# Interface substitutions in a nanobody against a DUF3795 domain-containing protein

Target, a DUF3795 domain-containing protein from unclassified Theionarchaea (possibly one domain of it): MKNTYHLLGRCGIYCGTDCEVYKAAHSDDIIVRQETAKALEHELGIEIDPSRLYCEGCQGPEEQMWFECRLCLIRRCGKRQGVTICIECEYYPCQVLQCWLSESQSAPQNIQEIKRIGLDEWIKKKVKRKHRNK

Starting binder, a 120-residue nanobody (VHH): QVQLQESGGGLVQPGGSLRLSCTASESIFRKHAMGWYRQISGKERELVARINVKKTKTDYSDSVKGRFTITRDNTKNTVYLQMNSLKRGDTAVYYCNAGRLFRGHKEEIWGQGTQVTVSS

Computed backbone of the complex, before any changes:
């Protein structure tokens, strides 16, 4: 049984829409993989093989995450605190999260909407777009 | 608070030169690749030039290679686009862009744009 929230980052990103590595790793389009690899090379200064982009989500096993994410302090803290998303933490909004939110465009927007409509309804919207039931 | 402040656009004759500048706060400039995009009327916005934080990687569109040069001055938190041998086809709104791809997460900040017009 898959975790309903496996693509939700504790920091407020949603891997399916907001993470270029996750999207490229799950894309059939070689152009998407090539463009993402080029952007990562530009950011990291190392060569990135487009065929080896991988990530299975921010709430899964660390060995299935893109290697940069294994060092994420927010993810590790949230796991230690037992929260699905940092807005559930009694210390919300802590200094580490506030620093991230000042740098992210998607995370503050997602958190604002989650607070407005609730996490479960928000997740439903995120997974529904490709579902077909005629 | 001003995120990206562009300057240097204007009217110039074919064959002329312009230098665009874009200044960002230290916190943005230190973490982001800096670049210039342009939107030619009736077309989608396209990359012109981009330079990473460490200055080890630059990208240019084929249409500007050899004529345009991007540089960044990390002590002034400023990126420059030197545009030489300007052609009428270079007429566009030029946008400064600060971008990073942090742990798969794309962050972009856009300037308001500055008009470059190449006309005789």
């Amino acid at each position: 049984m898959k975790n309903t929230y496996h693509l939700l980052g504790r920091c407020g990103i949603y891997c399916g829409t907001d993470c270029e590595v996750y999207k490229a790793a799950h894309s059939d389009d070689i152009i998407v993989r090539q463009e993402t690899a080029k952007a990562l090379e530009h950011e990291l200064g190392i060569e990135i093989d487009p065929s080896r982009l991988y990530c299975e989500g921010c709430q899964g096993p660390e060995e299935q995450m893109w290697f940069e994410c294994r060092l994420c302090l927010i993810r590790r803290c949230g796991k230690r605190q037992g929260v699905t998303i940092c807005i559930e933490c009694e210390y919300y909004p802590c200094q580490v999260l506030q620093c991230w939110l000042s740098e992210s465009q998607s995370a503050p927007q997602n958190i604002q909407e989650i607070k407005r409509i609730g996490l479960d309804e928000w997740i439903k919207k995120k997974v529904k777009r490709k579902h077909r039931n005629k | 608070q001003v995120q990206l402040q562009e300057s240097g656009g204007g009217l110039v004759q074919p064959g002329g030169s312009l230098r665009l500048s874009c200044t960002a706060s230290e916190s943005i400039f230190r973490k982001h690749a800096m670049g210039w995009y342009r939107q030619i009327s009736g077309k989608e916005r396209e990359l012109v030039a981009r330079i990473n934080v460490k200055k080890t990687k630059t990208d240019y569109s084929d249409s500007v290679k050899g004529r345009f040069t991007i540089t960044r001055d990390n002590t002034k938190n400023t990126v420059y686009l030197q545009m030489n041998s300007l052609k009428r086809g270079d007429t566009a709104v030029y946008y400064c862009n600060a971008g990073r791809l942090f742990r798969g997460h794309k962050e972009e900040i856009w300037g308001q744009g500055t008009q470059v017009t190449v006309s005789s």

The site included a target helix bearing A39, L40, H42 and E43, the acidic target residue E20, and a patch around target W100 and E103. Numbering is sequential along each chain, not by an antibody scheme, and residues belong to the binder unless marked as the target's.

All structures and binding outcomes were computational predictions from a modelled interface, and none was measured. Each variant was made from the best design up to that point, called the working design.

## CDR3 and its neighbouring loops

G104M added a side chain to a CDR3 glycine whose backbone hydrogen-bonded to that of target E20. The predicted verdict was detrimental. The variant could not be placed reliably on the target, possibly because such a close backbone approach left no room for methionine.

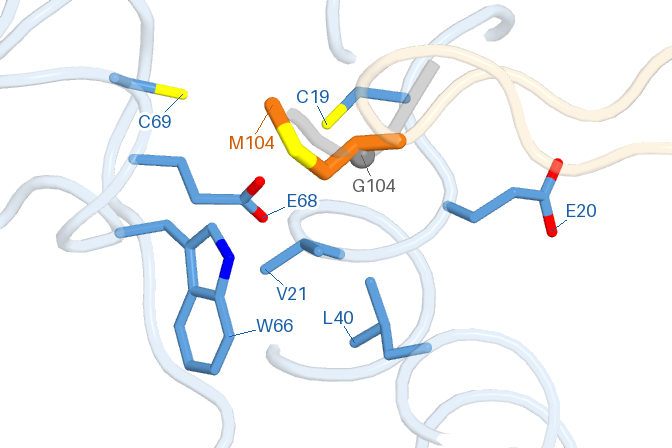
G104M, with the old residue in gray, the new side chain in orange and target residues, including C19, E20 and V21, in blue. Only one of the repeated predictions is pictured each time, with dashes for its possible hydrogen bonds; the text goes by what most predictions agree on, which may be fewer bonds.

N52T and R103F were introduced together. N52 in CDR2 had packed against target H42 and hydrogen-bonded to its backbone, while R103 in CDR3 had lain against target E68, C69 and C72, bonding to the E68 backbone. Set against the working design, the variant was a weaker predicted binder. No dependable pose emerged. Lost hydrogen bonds may have contributed, but neither substitution could be singled out.

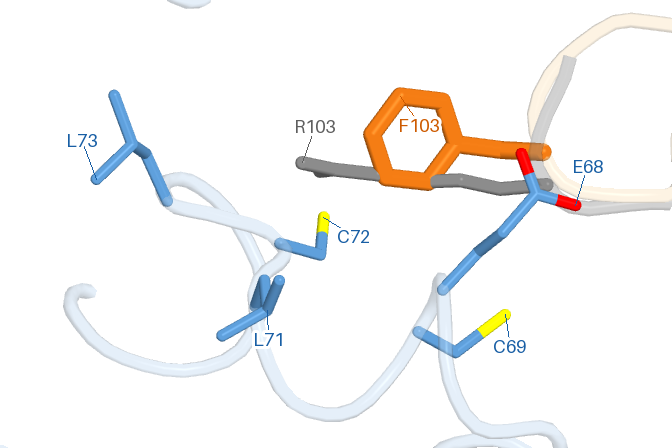
R103F near target E68, C69 and C72.

K31F replaced a CDR1 lysine that rested against target E103 and formed a salt bridge with it. Computed affinity turned out lower, and the starting sequence remained the working design. The binding geometry was uncertain, but a plausible cause was that phenylalanine cannot complement the carboxylate's charge.

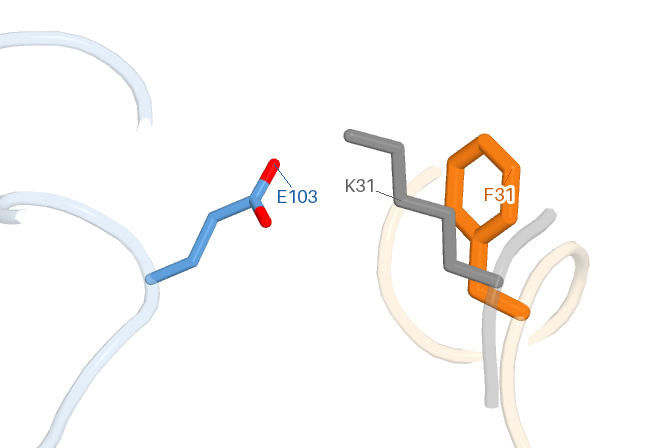
K31F beside target E103.

H32Y altered a CDR1 residue with no persistent target contact, and the accompanying H105Q altered a CDR3 histidine lying against target I13 and W100. The pair was expected to raise affinity, and both were carried forward. Y32 made no lasting contact either, whereas Q105 kept the packing and added hydrogen bonds to target S104 and S106. R100 gained a salt bridge to target E43, and R103 exchanged contact with target C72 for target W100. Glutamine's flexible amide probably suited the serines, although its contribution was not separated from that of Y32.

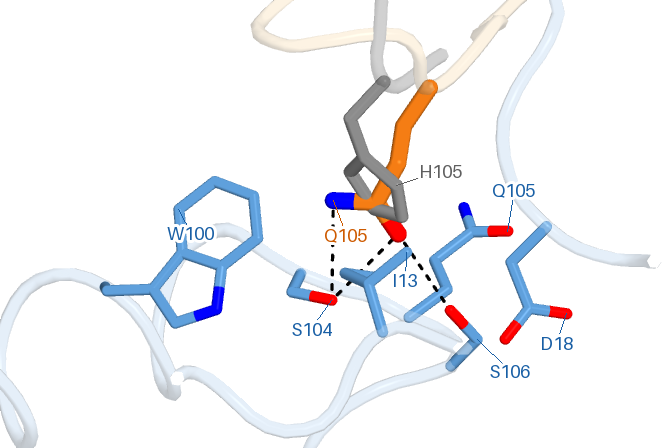
H105Q among target I13, W100, S104 and S106.

G104M was applied to this updated design, in which the glycine still bonded to the backbone of target E20. It was annotated as making predicted binding far worse. The model again found no reliable arrangement, consistent with a need for glycine's small size or backbone freedom.

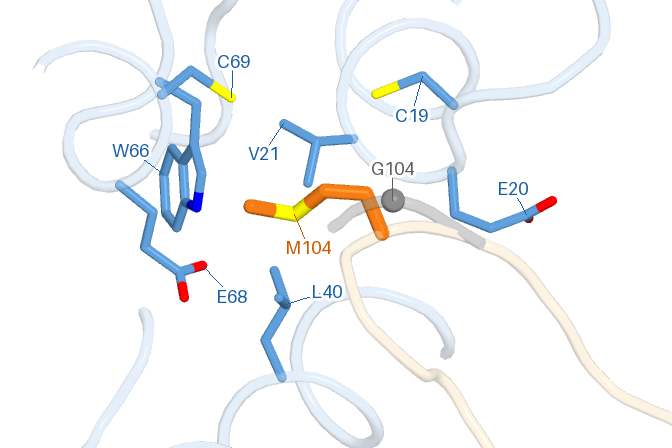
G104M near target E20, L40 and W66.

K31F and G104M were then combined, changing the residues that formed the salt bridge to target E103 and the backbone bond to target E20. The computed verdict was strongly detrimental. No trustworthy pose was available to interpret, but each substitution had already been unfavorable alone.

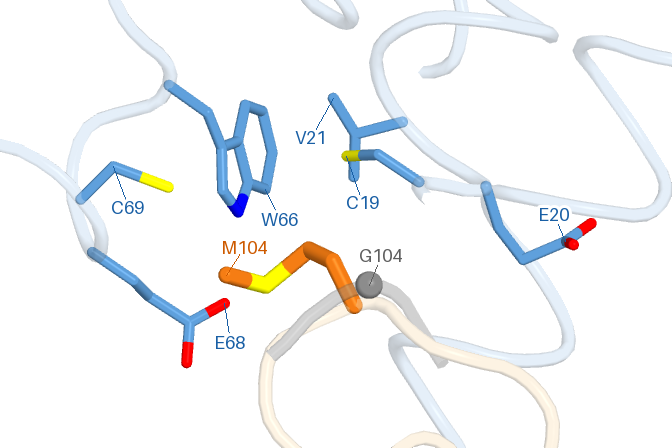
G104M with target E20, W66, E68 and C69.

L101I changed a CDR3 leucine that sat against target E20, A39 and L40 and hydrogen-bonded through its backbone to target E43. The variant was predicted to bind about as well as the working design and was not retained. Isoleucine preserved these contacts and also packed against target E43, suggesting that this largely nonpolar spot accepted either branching pattern.

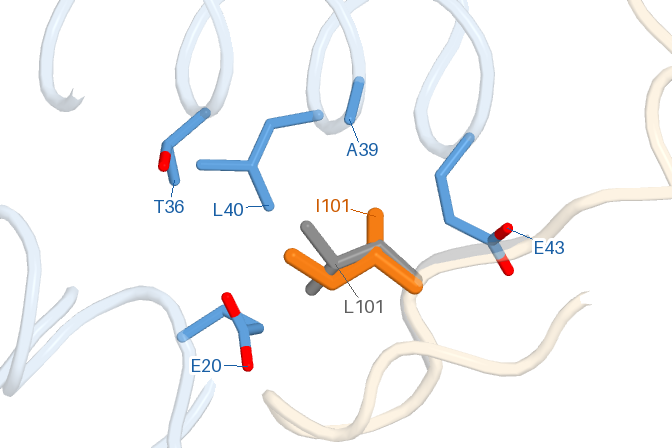
L101I against target E20, A39, L40 and E43.

## Around target H42 and W100

A33Y enlarged a CDR1 alanine that only grazed target H42. The substitution was expected to raise affinity greatly and entered the working design. Tyrosine lay against target A39, H42 and E43. Elsewhere, E107 gained packing against target Q105, and R100 lost its salt bridge to target E43. The ring probably covered helix surface that a methyl group could not reach.

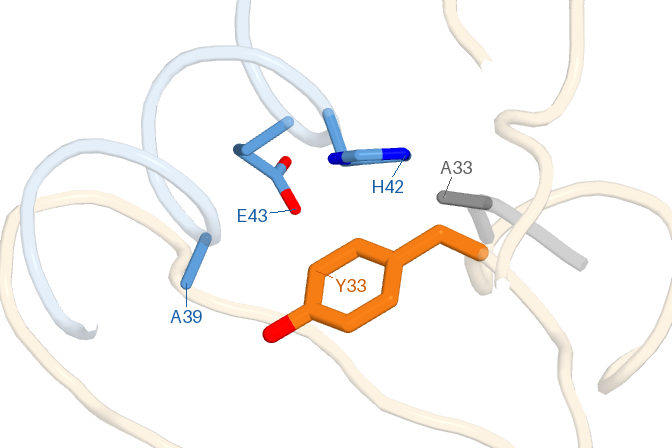
A33Y facing target A39, H42 and E43.

Q105S shortened the binder glutamine that contacted target W100 and S104 and hydrogen-bonded to target S104 and S106. Predicted affinity turned out far lower. Serine made only marginal contact with those residues and target D18, and Y33, F102 and R103 lost packing against target E43, E103 and W100, respectively. Although polar, serine was apparently too short to fill the site.

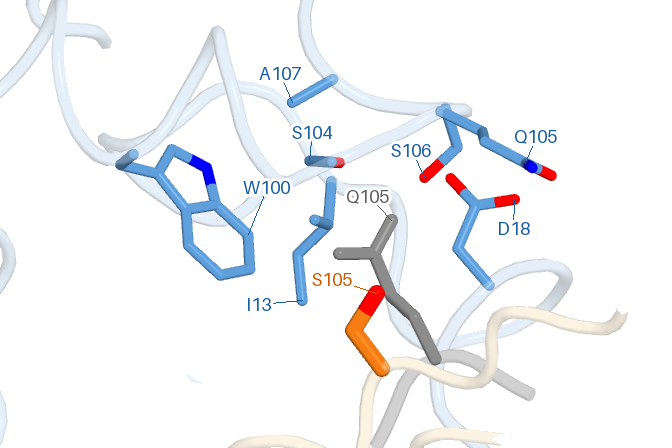
Binder Q105S near target D18, W100, S104 and S106.

N52A removed the amide from a CDR2 residue resting on target H42. In the model, this made the nanobody bind worse. Alanine still touched the histidine, but K57 lost its packing against target H42, G45 and I46, while K55 came to contact target G45 and bond to its backbone. Asparagine may therefore have helped to position the rest of CDR2.

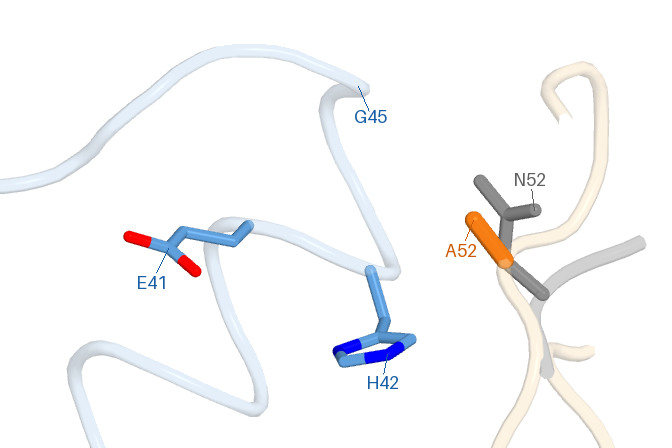
N52A beside target E41, H42 and G45.

T58D placed a negative charge at a CDR2 position that merely brushed target H42. The predicted effect was inconsequential, and threonine was kept. Aspartate remained equally peripheral, which probably explained the tolerance, although Y33 lost its packing against target E43.

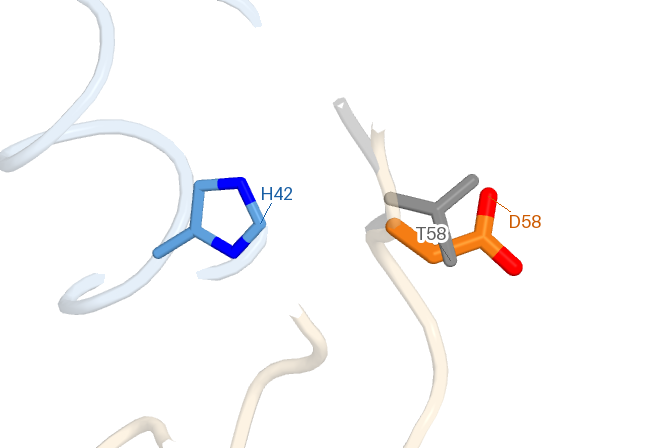
T58D near target H42.

## Along CDR3

L101N and F102Y changed adjacent residues, the leucine against target E20, A39 and L40 and the phenylalanine against target W100 and E103. Relative to the working design, the variant was a far weaker predicted binder. N101 retained the backbone bond to target E43 but packed only against target L40, and Y102 only against target W100. Greater polarity may have eroded hydrophobic packing, though the individual effects were unresolved.

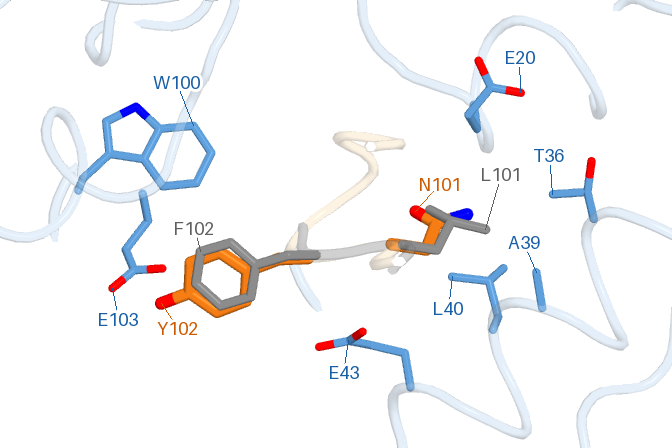
L101N and F102Y with target A39, L40, E43, W100 and E103.

R100K and R103K replaced arginines that formed a salt bridge with target E103 and leaned on target W100, respectively. Modelled affinity came out much lower. K100 kept the salt bridge, while K103 moved to target C72. Y33 lost packing against target A39, F102 against target E103, and binder Q105 lost its bond to target S104. Charge alone seemed insufficient, with arginine's longer reach or flat guanidinium group perhaps mattering at one or both positions.

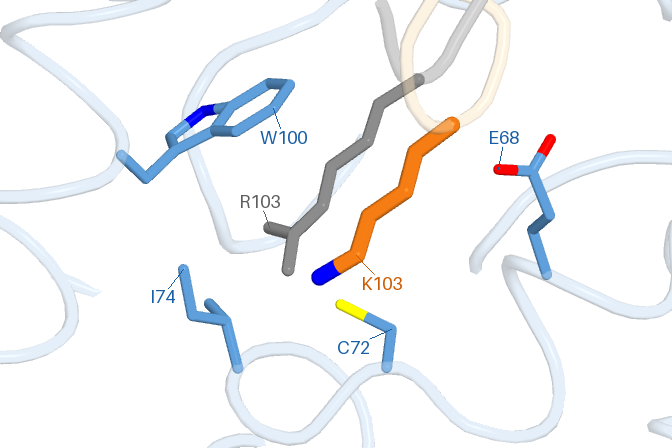
R103K among target E68, C72, I74 and W100.

R50D reversed the charge of a CDR2 arginine lying on target H42, and R103L simultaneously replaced the arginine on target W100. Together they were expected to lower affinity sharply. D50 touched and hydrogen-bonded to target H42, and L103 settled against target E68, C69 and C72. However, Y33 lost packing against target E43, as did K57 against target G45 and I46. The new contacts apparently did not offset the losses, and neither substitution was tested alone.

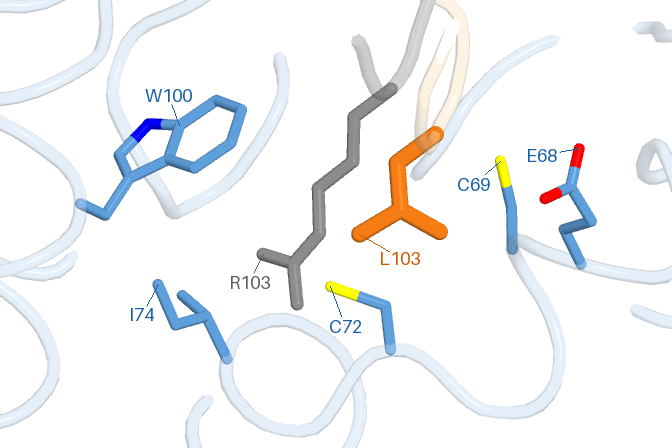
R103L with target E68, C69, C72 and W100.

G99Y put an aromatic ring at the base of CDR3, where glycine had no consistent target contact. The prediction was for much worse binding. Y99 reached target A39, but Y33 lost packing against target A39 and E43, and K31 lost its salt bridge to target E103. New salt bridges, from K57 to target E41 and from R100 to target E43, did not compensate. The tyrosines probably competed for the same stretch of helix.

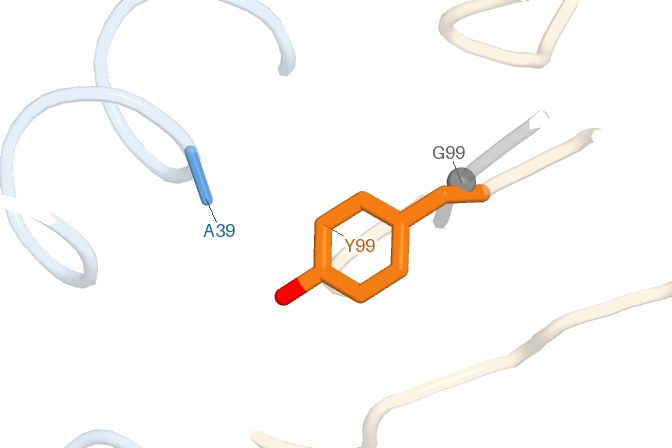
G99Y beside target A39.

Q105H and E107S were made together. The binder glutamine had engaged target W100, S104 and S106, and E107 had rested against target Q105. The computed verdict was neutral, and the pair was not adopted. H105 packed against target I13 and W100 without the serine hydrogen bonds, and S107 scarcely reached target E103. R100 regained its salt bridge to target E43, R103 left target W100 for target C72 and the target E68 backbone, and F102 lost packing against target E103. These exchanges may have balanced out, suggesting that glutamine's hydrogen bonds were replaceable.

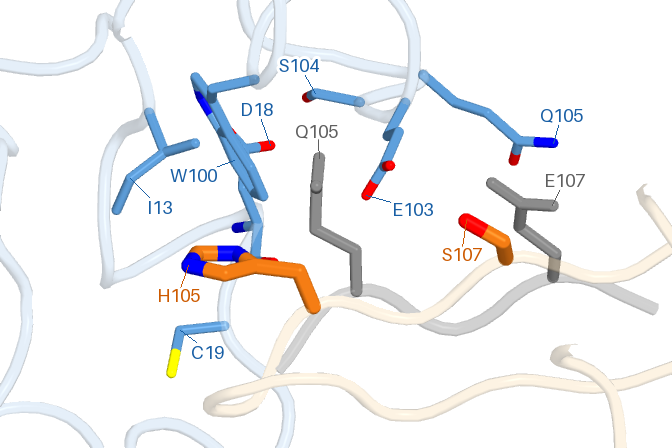
Binder Q105H and E107S near target I13, W100, E103 and Q105.

## CDR1 and CDR2 at the target helix

Y33W was combined with R50D. The tyrosine had covered target A39, H42 and E43, and the arginine had also contacted target H42. Compared with the working design, this was a much weaker binder in the model. W33 touched only target A39 and H42. D50 touched and hydrogen-bonded to the histidine, but K57 lost packing against target H42, G45 and I46. Both R50D variants thus disturbed K57, hinting that charge reversal shifted CDR2, although tryptophan could also have contributed.

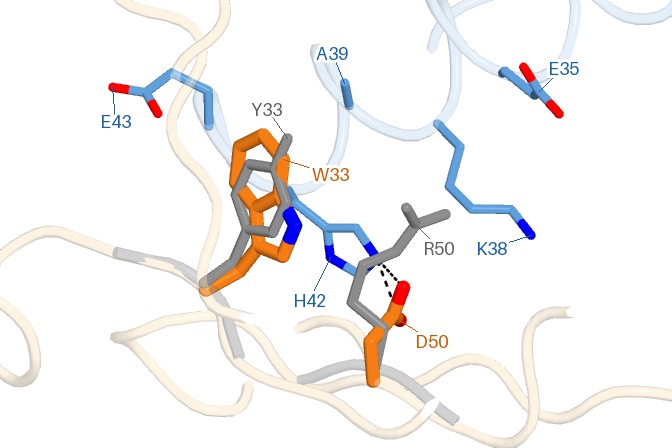
Y33W and R50D facing target K38, A39, H42 and E43.

N52L exchanged the asparagine on target H42 for a nonpolar residue. Predicted affinity proved far lower. Leucine kept that contact, but R50 and K57 no longer packed against the histidine, which instead met V53 and the Y33 backbone. R50 also came close to the like-charged target K38. As with alanine, losing asparagine appeared to rearrange CDR2, here with possible electrostatic repulsion added.

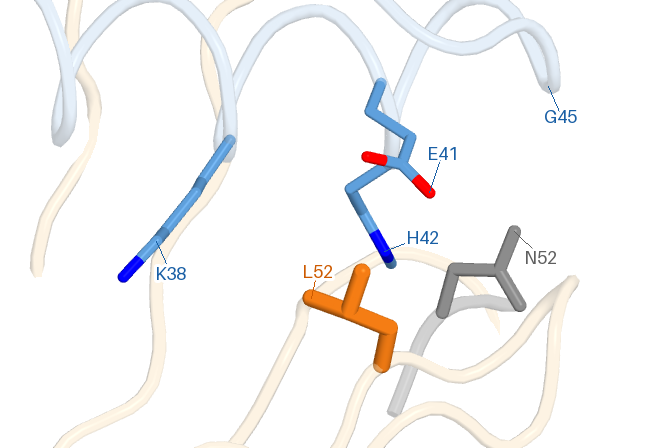
N52L near target K38, E41, H42 and G45.

## The whole interface

The best design carried H32Y, A33Y and H105Q. It was predicted to bind far better than the starting nanobody, with moderate confidence in the modelled interface.

Final sequence: QVQLQESGGGLVQPGGSLRLSCTASESIFRKYYMGWYRQISGKERELVARINVKKTKTDYSDSVKGRFTITRDNTKNTVYLQMNSLKRGDTAVYYCNAGRLFRGQKEEIWGQGTQVTVSS

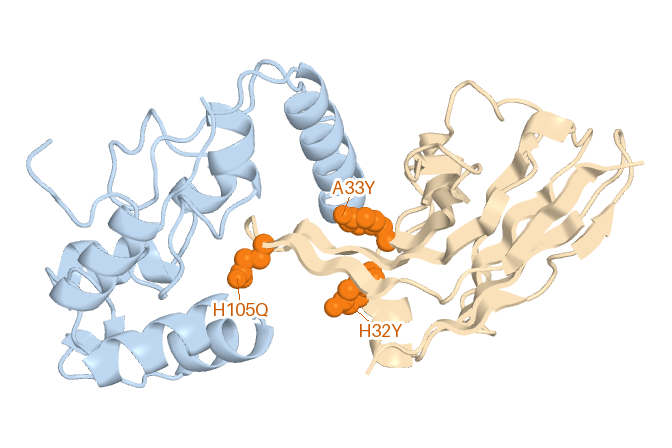
The final complex, with the target in pale blue, the binder in pale orange and the side chains changed by H32Y, A33Y and H105Q as orange spheres.

Along the target helix, the predictions favored tyrosine at binder position 33, spanning target A39, H42 and E43. This was the only gain traced to a single substitution. They also favored leucine or isoleucine at 101, and keeping R50, N52 and K57 arranged around target H42. Peripheral position 58 tolerated aspartate.

Elsewhere, they favored glycine at 104 for backbone pairing with target E20, and the positive K31 and R100 opposite target E103. Target W100 was covered by F102, R103 and a sufficiently large polar residue at 105, either glutamine or, alongside E107S, histidine. Support for the residues at 50, 100, 102 and 103 came only from paired substitutions and was less certain.

The predictions argued against bulk at 99 or 104, a short side chain at 105, an aromatic in place of K31 and nonpolar replacements for N52. Several unfavorable variants gained contacts while displacing others, so the favored approach was to fill open space while preserving the neighbouring packing.